# An antibody Fv against an archaeal methyltransferase domain

The target was a methyltransferase small domain-containing protein from a Euryarchaeota archaeon, possibly just one domain of it.

Target sequence: MVFDLCAGNGILGLGALKIGSSSVVLVETDPERSRCSARNAEKMSEKVREIDTTWRQLGTHPVIQEIDEGSVIVATCHIDGPAVWTMNEAVVLMNPPFGTVIKGSDRAPIKAACAMKPRMIEIMHSRHATHLKSLVESGGYLVERRFNAEFDLPRQAEHHVSERSHTDVSVWRCVPQRSML

Starting Fv: VH: DVQLQESGPSLVKPSQTLSLTCSVTGDSVSTRSWSWIRKFPGNRLEYMGYVFNERDIFYNPSLKSRISITRDTSKNQYYLDLNSVTTEDTATYYCANRNLRYWGQGTLVTVSA VL: DIVLTQSPATLSVTPGNSVSLSCRASQSVDDDLHWYQQKSHESPRLLIKYASILVSGIPSRFSGSGSGTDFTLSINSVETEDFGMYFCQQRANDPYTFGGGTKLEIK

Structure prediction before any mutation:
């Protein structure tokens, strides 16, 4: 199961579904972006559900607890604090707001991701995001490695995703500090 | 699986309010956006509107202030109220999810004196 | 409102032959155009989503094409179970709208 936090139009989470993830949860606070991600999901899955919930209730929601293979769940909610639920078998993907526009805007989503206690977090962020290491470490995670982002998604629908993002953007793979293997 | 079932009166007098219930089974009403559609005699389909939550509701402007779509999550139902009906509101009424993938069986409502 | 014009209004065909149904939009709906079948006393059944994507469980003899304003539903080798009404539907703009329908009947 993949959670795409700050999903936007769903490009990261839907990409994970396309390459073989069993199910995806897209979390987005903006209703218009959530509807856009739902339309994009409908092009890839017969099992798209939109839910209205709070961040605090998301992980215990019956639709999430009983998610079918191939499902896409679109949750319109605001990540307003640490998760009070866990999802240990999940992978979290995120492209949080870069702090260049609103200082610290990425901190709450990253802290929330760590609180879910997933088996892995992959963060698409500036390779100059020096605060990221200490932030995930405070949440019990370490940066395992960092590499350029590459996505095999429909290019015409995603003009807002920079075609040159890999020069200034990296994927930060984070794992639990004690490898749970 | 999701199943939808319309219920309500089959006959309504002009100027009254048409009130229909959609009962949802196999899913929670809170997990989707829910729509009402009607089919007039002569096979014309009209999308009436949807409800998702208190801040995400749409009504077809052709129905203006006559329409209200509400939900009750405790009963797992959602509702259509259409005020001030005329014989032109005679149609088969369907409940469906917002993207029109899952439909109820439909209920014929006749508006007649 | 976006007007969807379907043609022909009625199409008579001998089973085994192929047919094409037309839907034209009054303004661009990009690919947000969907096709439904409705048989007598049944609810509409989604066949094609987003102009060309075949819905799971729908026979492969159905296909869709087009974008923008001109769309086509094709049925290769019509079977007796295919007779009924066909509607196009757009979700590009509110309110969602339907075409007037094409009746497919046995010749």

The site joined a helical stretch, from Pro31 to Lys43, to a strand from Val48 to Asp52, with Glu46 in the loop between. All structures and binding effects here were computed, not measured. Numbering is sequential along each chain; antibody residues are marked heavy or light, and the rest are the target's. Each candidate was compared with the template, the best design up to that point.

## The heavy chain along the strand

The first candidate, heavy N53K, replaced a CDR-H2 asparagine that packed against Asp52. Predicted binding stayed about level, and the template was kept. The lysine formed a salt bridge with Asp52, but heavy Thr31 lost Ile51, perhaps cancelling the benefit.

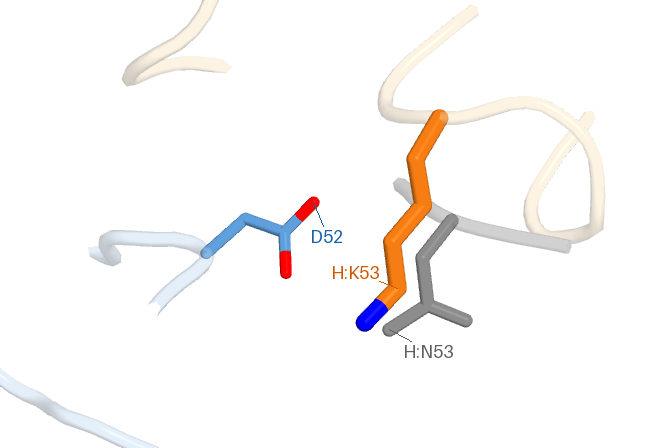
Heavy N53K beside Asp52, with the old side chain in gray, the new one in orange and the target in blue. Each close-up shows one of several predicted models, with close polar atoms joined by dashes; the description keeps to bonds found in a majority of the models.

Heavy S30A+Y102L changed a CDR-H1 serine that grazed Ile51 and Asp52 and a CDR-H3 tyrosine that grazed Glu46. The model suggested lower affinity, and the pair was dropped. Neither new residue held a steady contact. Light Asp32 gained a salt bridge to Arg39, but heavy Arg71 lost its own to Asp52, which may have mattered more.

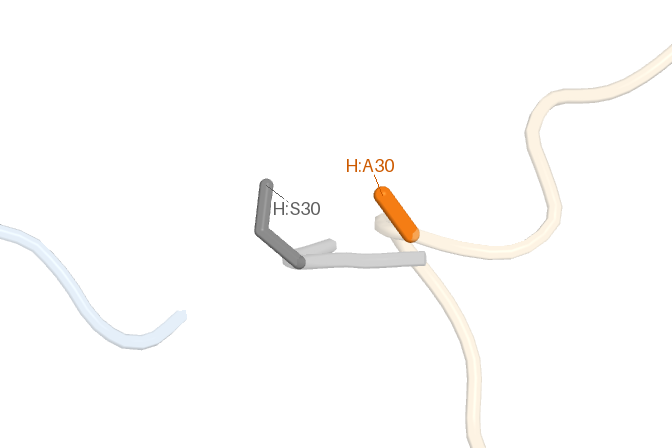
Heavy S30A, with no target residue near enough to draw.

Heavy T31N altered a CDR-H1 threonine resting on Ile51 and Val63. The variant's predicted grip was tighter, and it became the template. The asparagine kept only Val63, so the gain may have come indirectly, through a salt bridge that appeared between light Asp32 and Arg39.

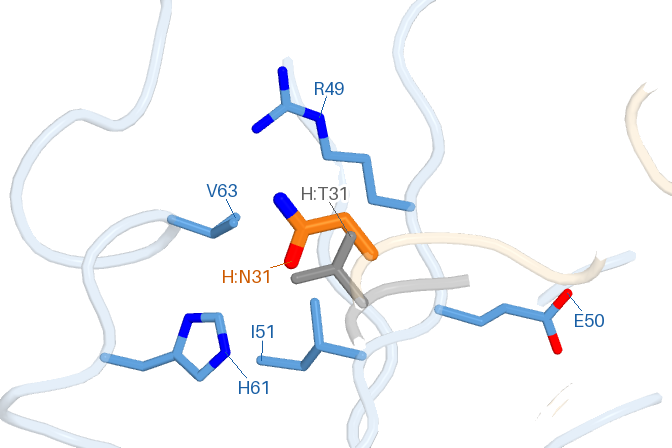
Heavy T31N with Arg49, Glu50, Ile51, His61 and Val63.

Next came heavy R32Y+D56W. The arginine had hydrogen-bonded to the Val48 backbone while lying close to the like-charged Arg49; the CDR-H2 aspartate only brushed Arg35. With both in place, computed binding rose, and they were carried forward. Heavy Tyr32 packed against Arg49, and heavy Trp56 against Pro31 and Glu32. Heavy Asn31 left Val63 for Arg49, both it and heavy Tyr32 made backbone hydrogen bonds with Glu50, and heavy Tyr50 bonded to Arg35. Relieving repulsion plausibly let CDR-H1 settle along the strand, though neither mutation was tested alone.

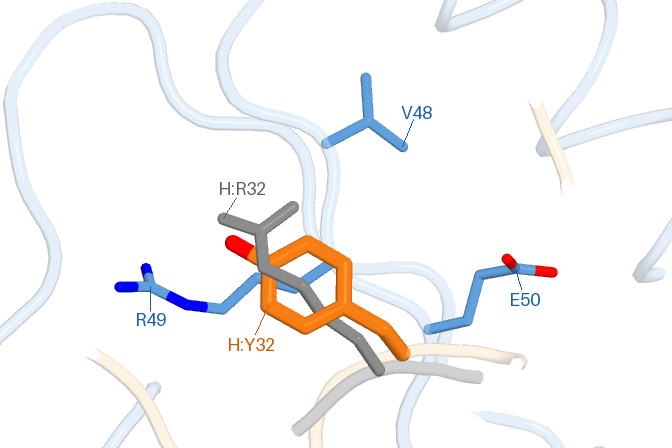
Heavy R32Y with Val48, Arg49 and Glu50.

Heavy N31W replaced the asparagine that now lay against Arg49 and Ile51 and paired with the Glu50 backbone. Modelled affinity was far lower, and the mutation was discarded. The complex could not be placed reliably, but an indole was probably too bulky where threonine and asparagine had fitted.

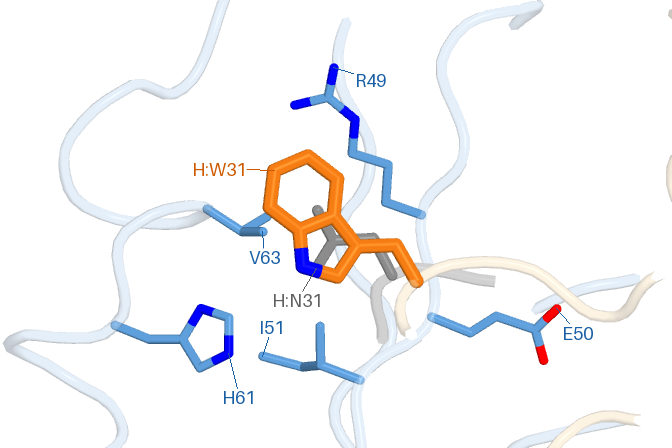
Heavy N31W with Arg49, Glu50, Ile51, His61 and Val63.

## CDR-H2 and CDR-H3 along the helical stretch

Heavy W56F+N99A changed the tryptophan on Pro31 and Glu32 and a CDR-H3 asparagine that packed against and hydrogen-bonded to Glu42. The predicted hold tightened, making this the template. The phenylalanine kept the same partners, the alanine scarcely reached Glu42, and heavy Ser33 gained a hydrogen bond to Glu50. Smaller side chains may have allowed closer seating, but the credit could not be divided.

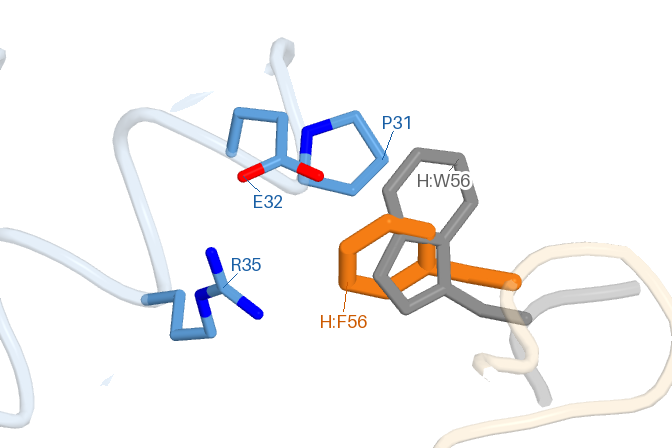
Heavy W56F with Pro31, Glu32 and Arg35.

Heavy Y102G removed the ring that grazed Glu46. Computed binding fell, so the tyrosine stayed. The glycine made no steady contact, and although heavy Arg101 now packed against Glu46, heavy Ser33 lost its bond to Glu50. Since the earlier pair containing leucine here also fared worse, the tyrosine may have supported the loop's shape.

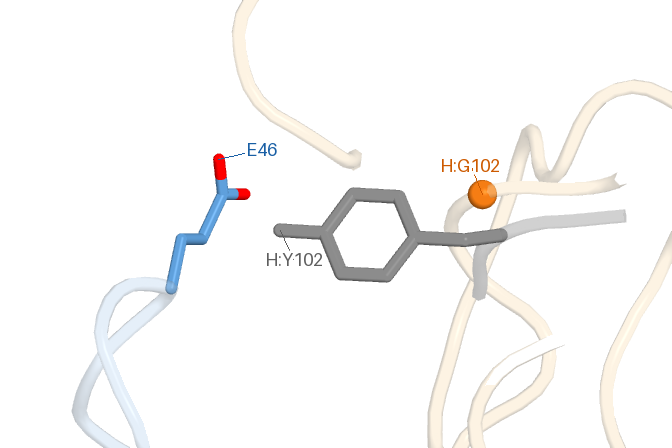
Heavy Y102G beside Glu46.

## CDR-H1 and its neighbours around Glu50

Heavy Y32K replaced the tyrosine that lay on Arg49 and paired with the Glu50 backbone. The model put affinity far lower, and the template stood. No dependable pose emerged. Losing the ring and restoring a positive charge near Arg49 was a likely cause, although the original arginine had at least permitted a pose.

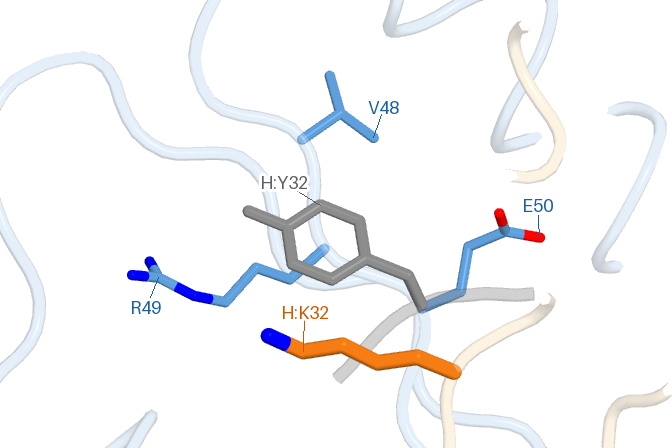
Heavy Y32K overlaid on the template's pose, with Val48, Arg49 and Glu50.

Heavy S33T added a methyl group to the serine that hydrogen-bonded to Glu50. Its predicted grip was firmer, and it became the template. The bond persisted, while light Arg91 lost a salt bridge to Glu42. The contacts did not explain the gain; the branched side chain may have steadied the hydroxyl.

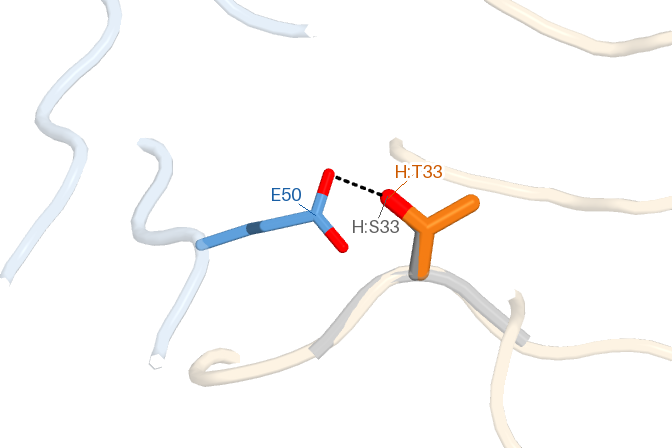
Heavy S33T beside Glu50.

Heavy Y32G stripped away the side chain lying on Arg49. With glycine there, computed binding fell sharply, and the mutation was set aside. Its own backbone bond to Glu50 survived, but heavy Asn31 lost both Arg49 and Glu50 and returned to Val63. Heavy Tyr50 released Arg35, which now had the like-charged heavy Arg98 nearby. The ring had apparently helped position the whole loop.

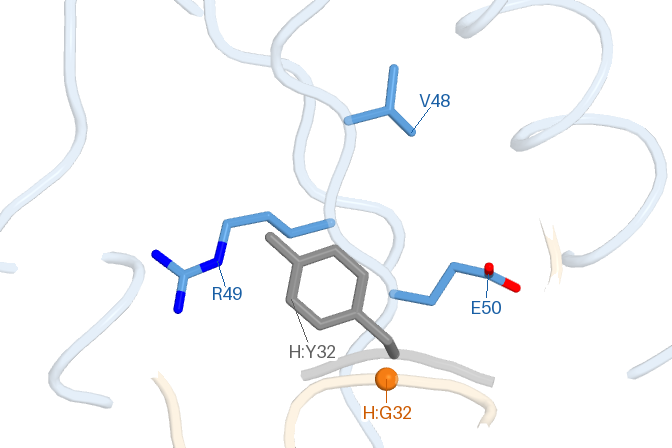
Heavy Y32G with Val48, Arg49 and Glu50.

Heavy S30Q+F52Y changed a serine skimming the strand and a CDR-H2 phenylalanine packed against Glu50, Ile51, Asp52 and Thr76. The model suggested much weaker affinity, and neither was kept. Both new residues made only glancing contact. Heavy Asn31 lost Ile51, heavy Phe56 lost Glu32, and the bridge from heavy Arg71 to Asp52 broke. The added hydroxyl may have crowded a snug site, though the glutamine could share the blame.

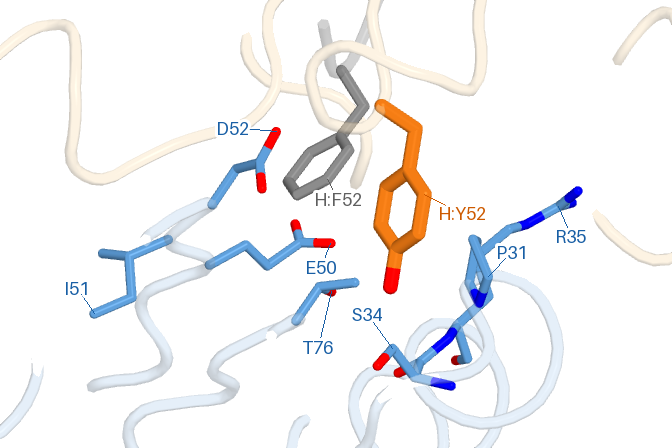
Heavy F52Y with Pro31, Ser34, Arg35, Glu50, Ile51, Asp52 and Thr76.

Heavy N31D + light Y50Q altered the asparagine on the strand and a CDR-L2 tyrosine that packed against Arg39, Glu42 and Lys43, hydrogen-bonding to Glu42 and the Arg39 backbone. The predicted grip was far looser, and the template was retained. Without a trustworthy pose the cause remained uncertain: either a new negative charge near Glu50 or the loss of the ring could have been responsible.

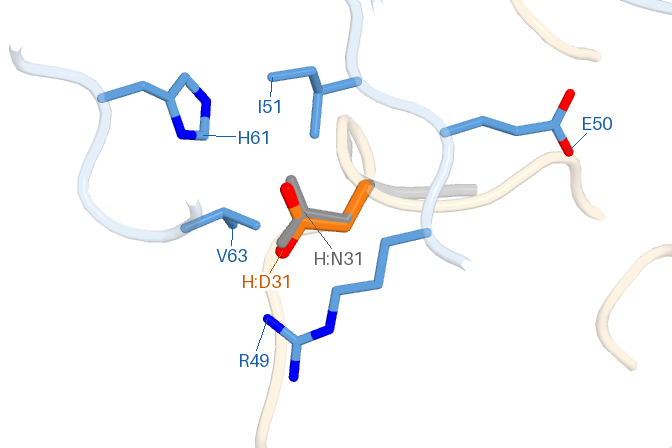
Heavy N31D with Arg49, Glu50, Ile51, His61 and Val63.

Heavy Y32D put a carboxylate in place of the ring on Arg49. Computed binding fell, and the tyrosine remained. The aspartate kept the backbone bond but sat near the like-charged Glu50 without bridging to Arg49, which heavy Asn31 also lost. Heavy Ser30 gained a backbone bond to Asp52 and light Arg91 regained Glu42, but these seemingly could not offset the repulsion and lost packing.

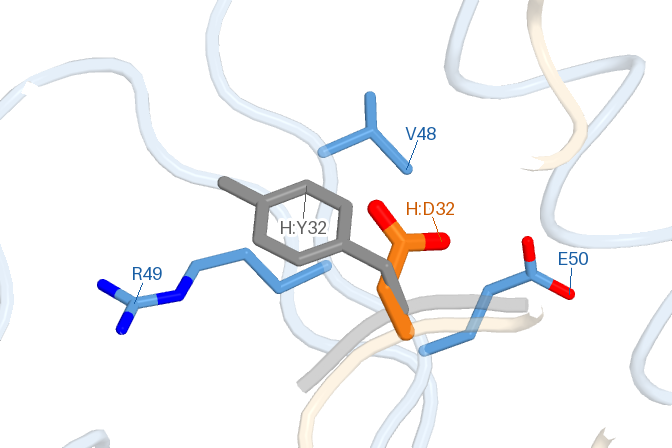
Heavy Y32D with Val48, Arg49 and Glu50.

## Contacts near Arg35, Glu46 and Arg49

Heavy Y50Q + light S56N changed a CDR-H2 tyrosine bonded to Arg35 and a CDR-L2 serine resting on Glu46. Modelled affinity stayed about where it was, as did the template. Both replacements preserved those contacts, and light Arg91 bridged to Glu42. Other polar side chains could apparently do these jobs.

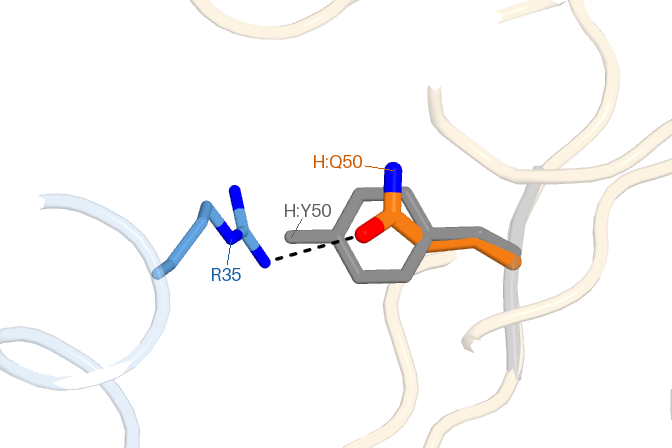
Heavy Y50Q beside Arg35.

Heavy Y32F removed only the hydroxyl from the tyrosine on Arg49. The predicted grip was essentially unchanged, and the mutation was not adopted. Phenylalanine kept the packing and the backbone bond to Glu50, though heavy Phe56 lost Glu32. This pointed to the ring as the useful part.

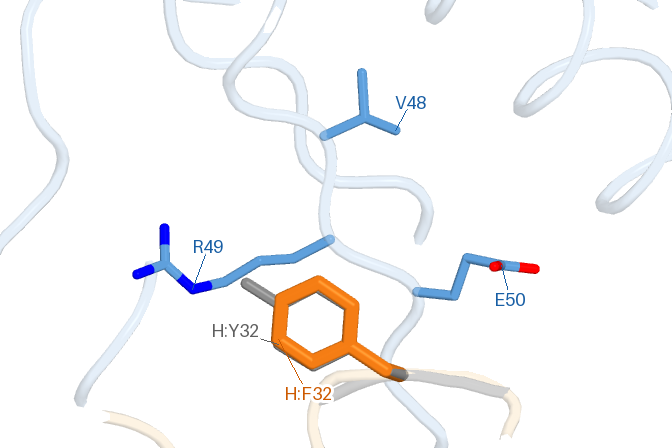
Heavy Y32F with Val48, Arg49 and Glu50.

Heavy F56D restored the original aspartate in place of the ring on Pro31 and Glu32. Computed binding stayed roughly level, and the template kept phenylalanine. The aspartate formed a salt bridge with Arg35, and heavy Ser30 made a backbone bond to Asp52, plausibly compensating for the lost packing.

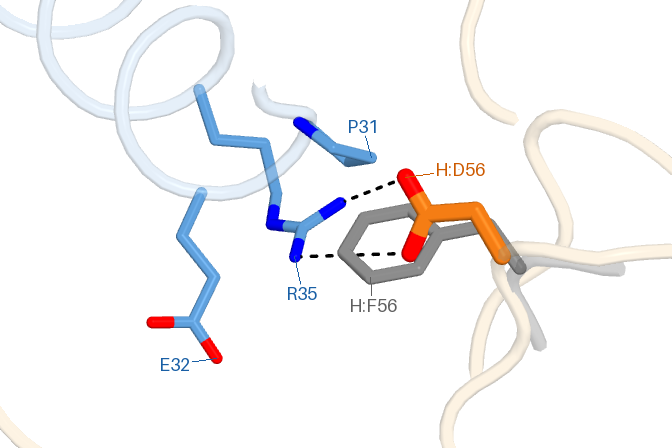
Heavy F56D with Pro31, Glu32 and Arg35.

## The interface as a whole

The best design was the ninth candidate, carrying heavy T31N+R32Y+S33T+D56F+N99A. Its interface was modelled with confidence, and its predicted binding was far better than at the start.

Final Fv: VH: DVQLQESGPSLVKPSQTLSLTCSVTGDSVSNYTWSWIRKFPGNRLEYMGYVFNERFIFYNPSLKSRISITRDTSKNQYYLDLNSVTTEDTATYYCANRALRYWGQGTLVTVSA VL: DIVLTQSPATLSVTPGNSVSLSCRASQSVDDDLHWYQQKSHESPRLLIKYASILVSGIPSRFSGSGSGTDFTLSINSVETEDFGMYFCQQRANDPYTFGGGTKLEIK

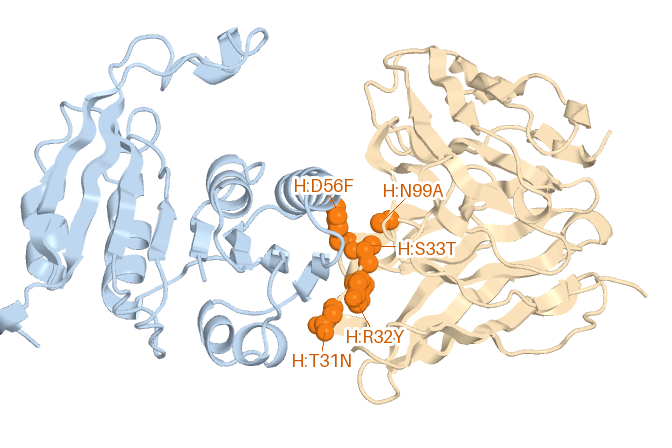
The final complex, with the target in pale blue, the Fv in pale orange and side chains differing from the start as orange spheres.

The predictions favored CDR-H1 lying along the target's strand and pairing with the Glu50 backbone. That worked best with a compact, neutral asparagine at heavy 31, an aromatic ring at heavy 32 against Arg49, and threonine at heavy 33 bonding to Glu50. Heavy Phe52 and light Tyr50 packed broadly against the strand and helix respectively, and both looked worth preserving, although each was changed only in a pair.

Complementary charges surrounded this core: heavy Asp27 with Arg49, heavy Arg71 with Asp52, heavy Arg98 with Glu42 and Glu50, heavy Arg101 and light Lys49 with Glu46, and light Asp31 and Asp32 with Lys43 and Arg39. Heavy 56 accepted either a ring or an acid, and heavy 50, heavy 53 and light 56 tolerated the polar alternatives tried. The predictions disfavored a bulky ring at heavy 31, charge or glycine at heavy 32, and loss of the tyrosine at heavy 102.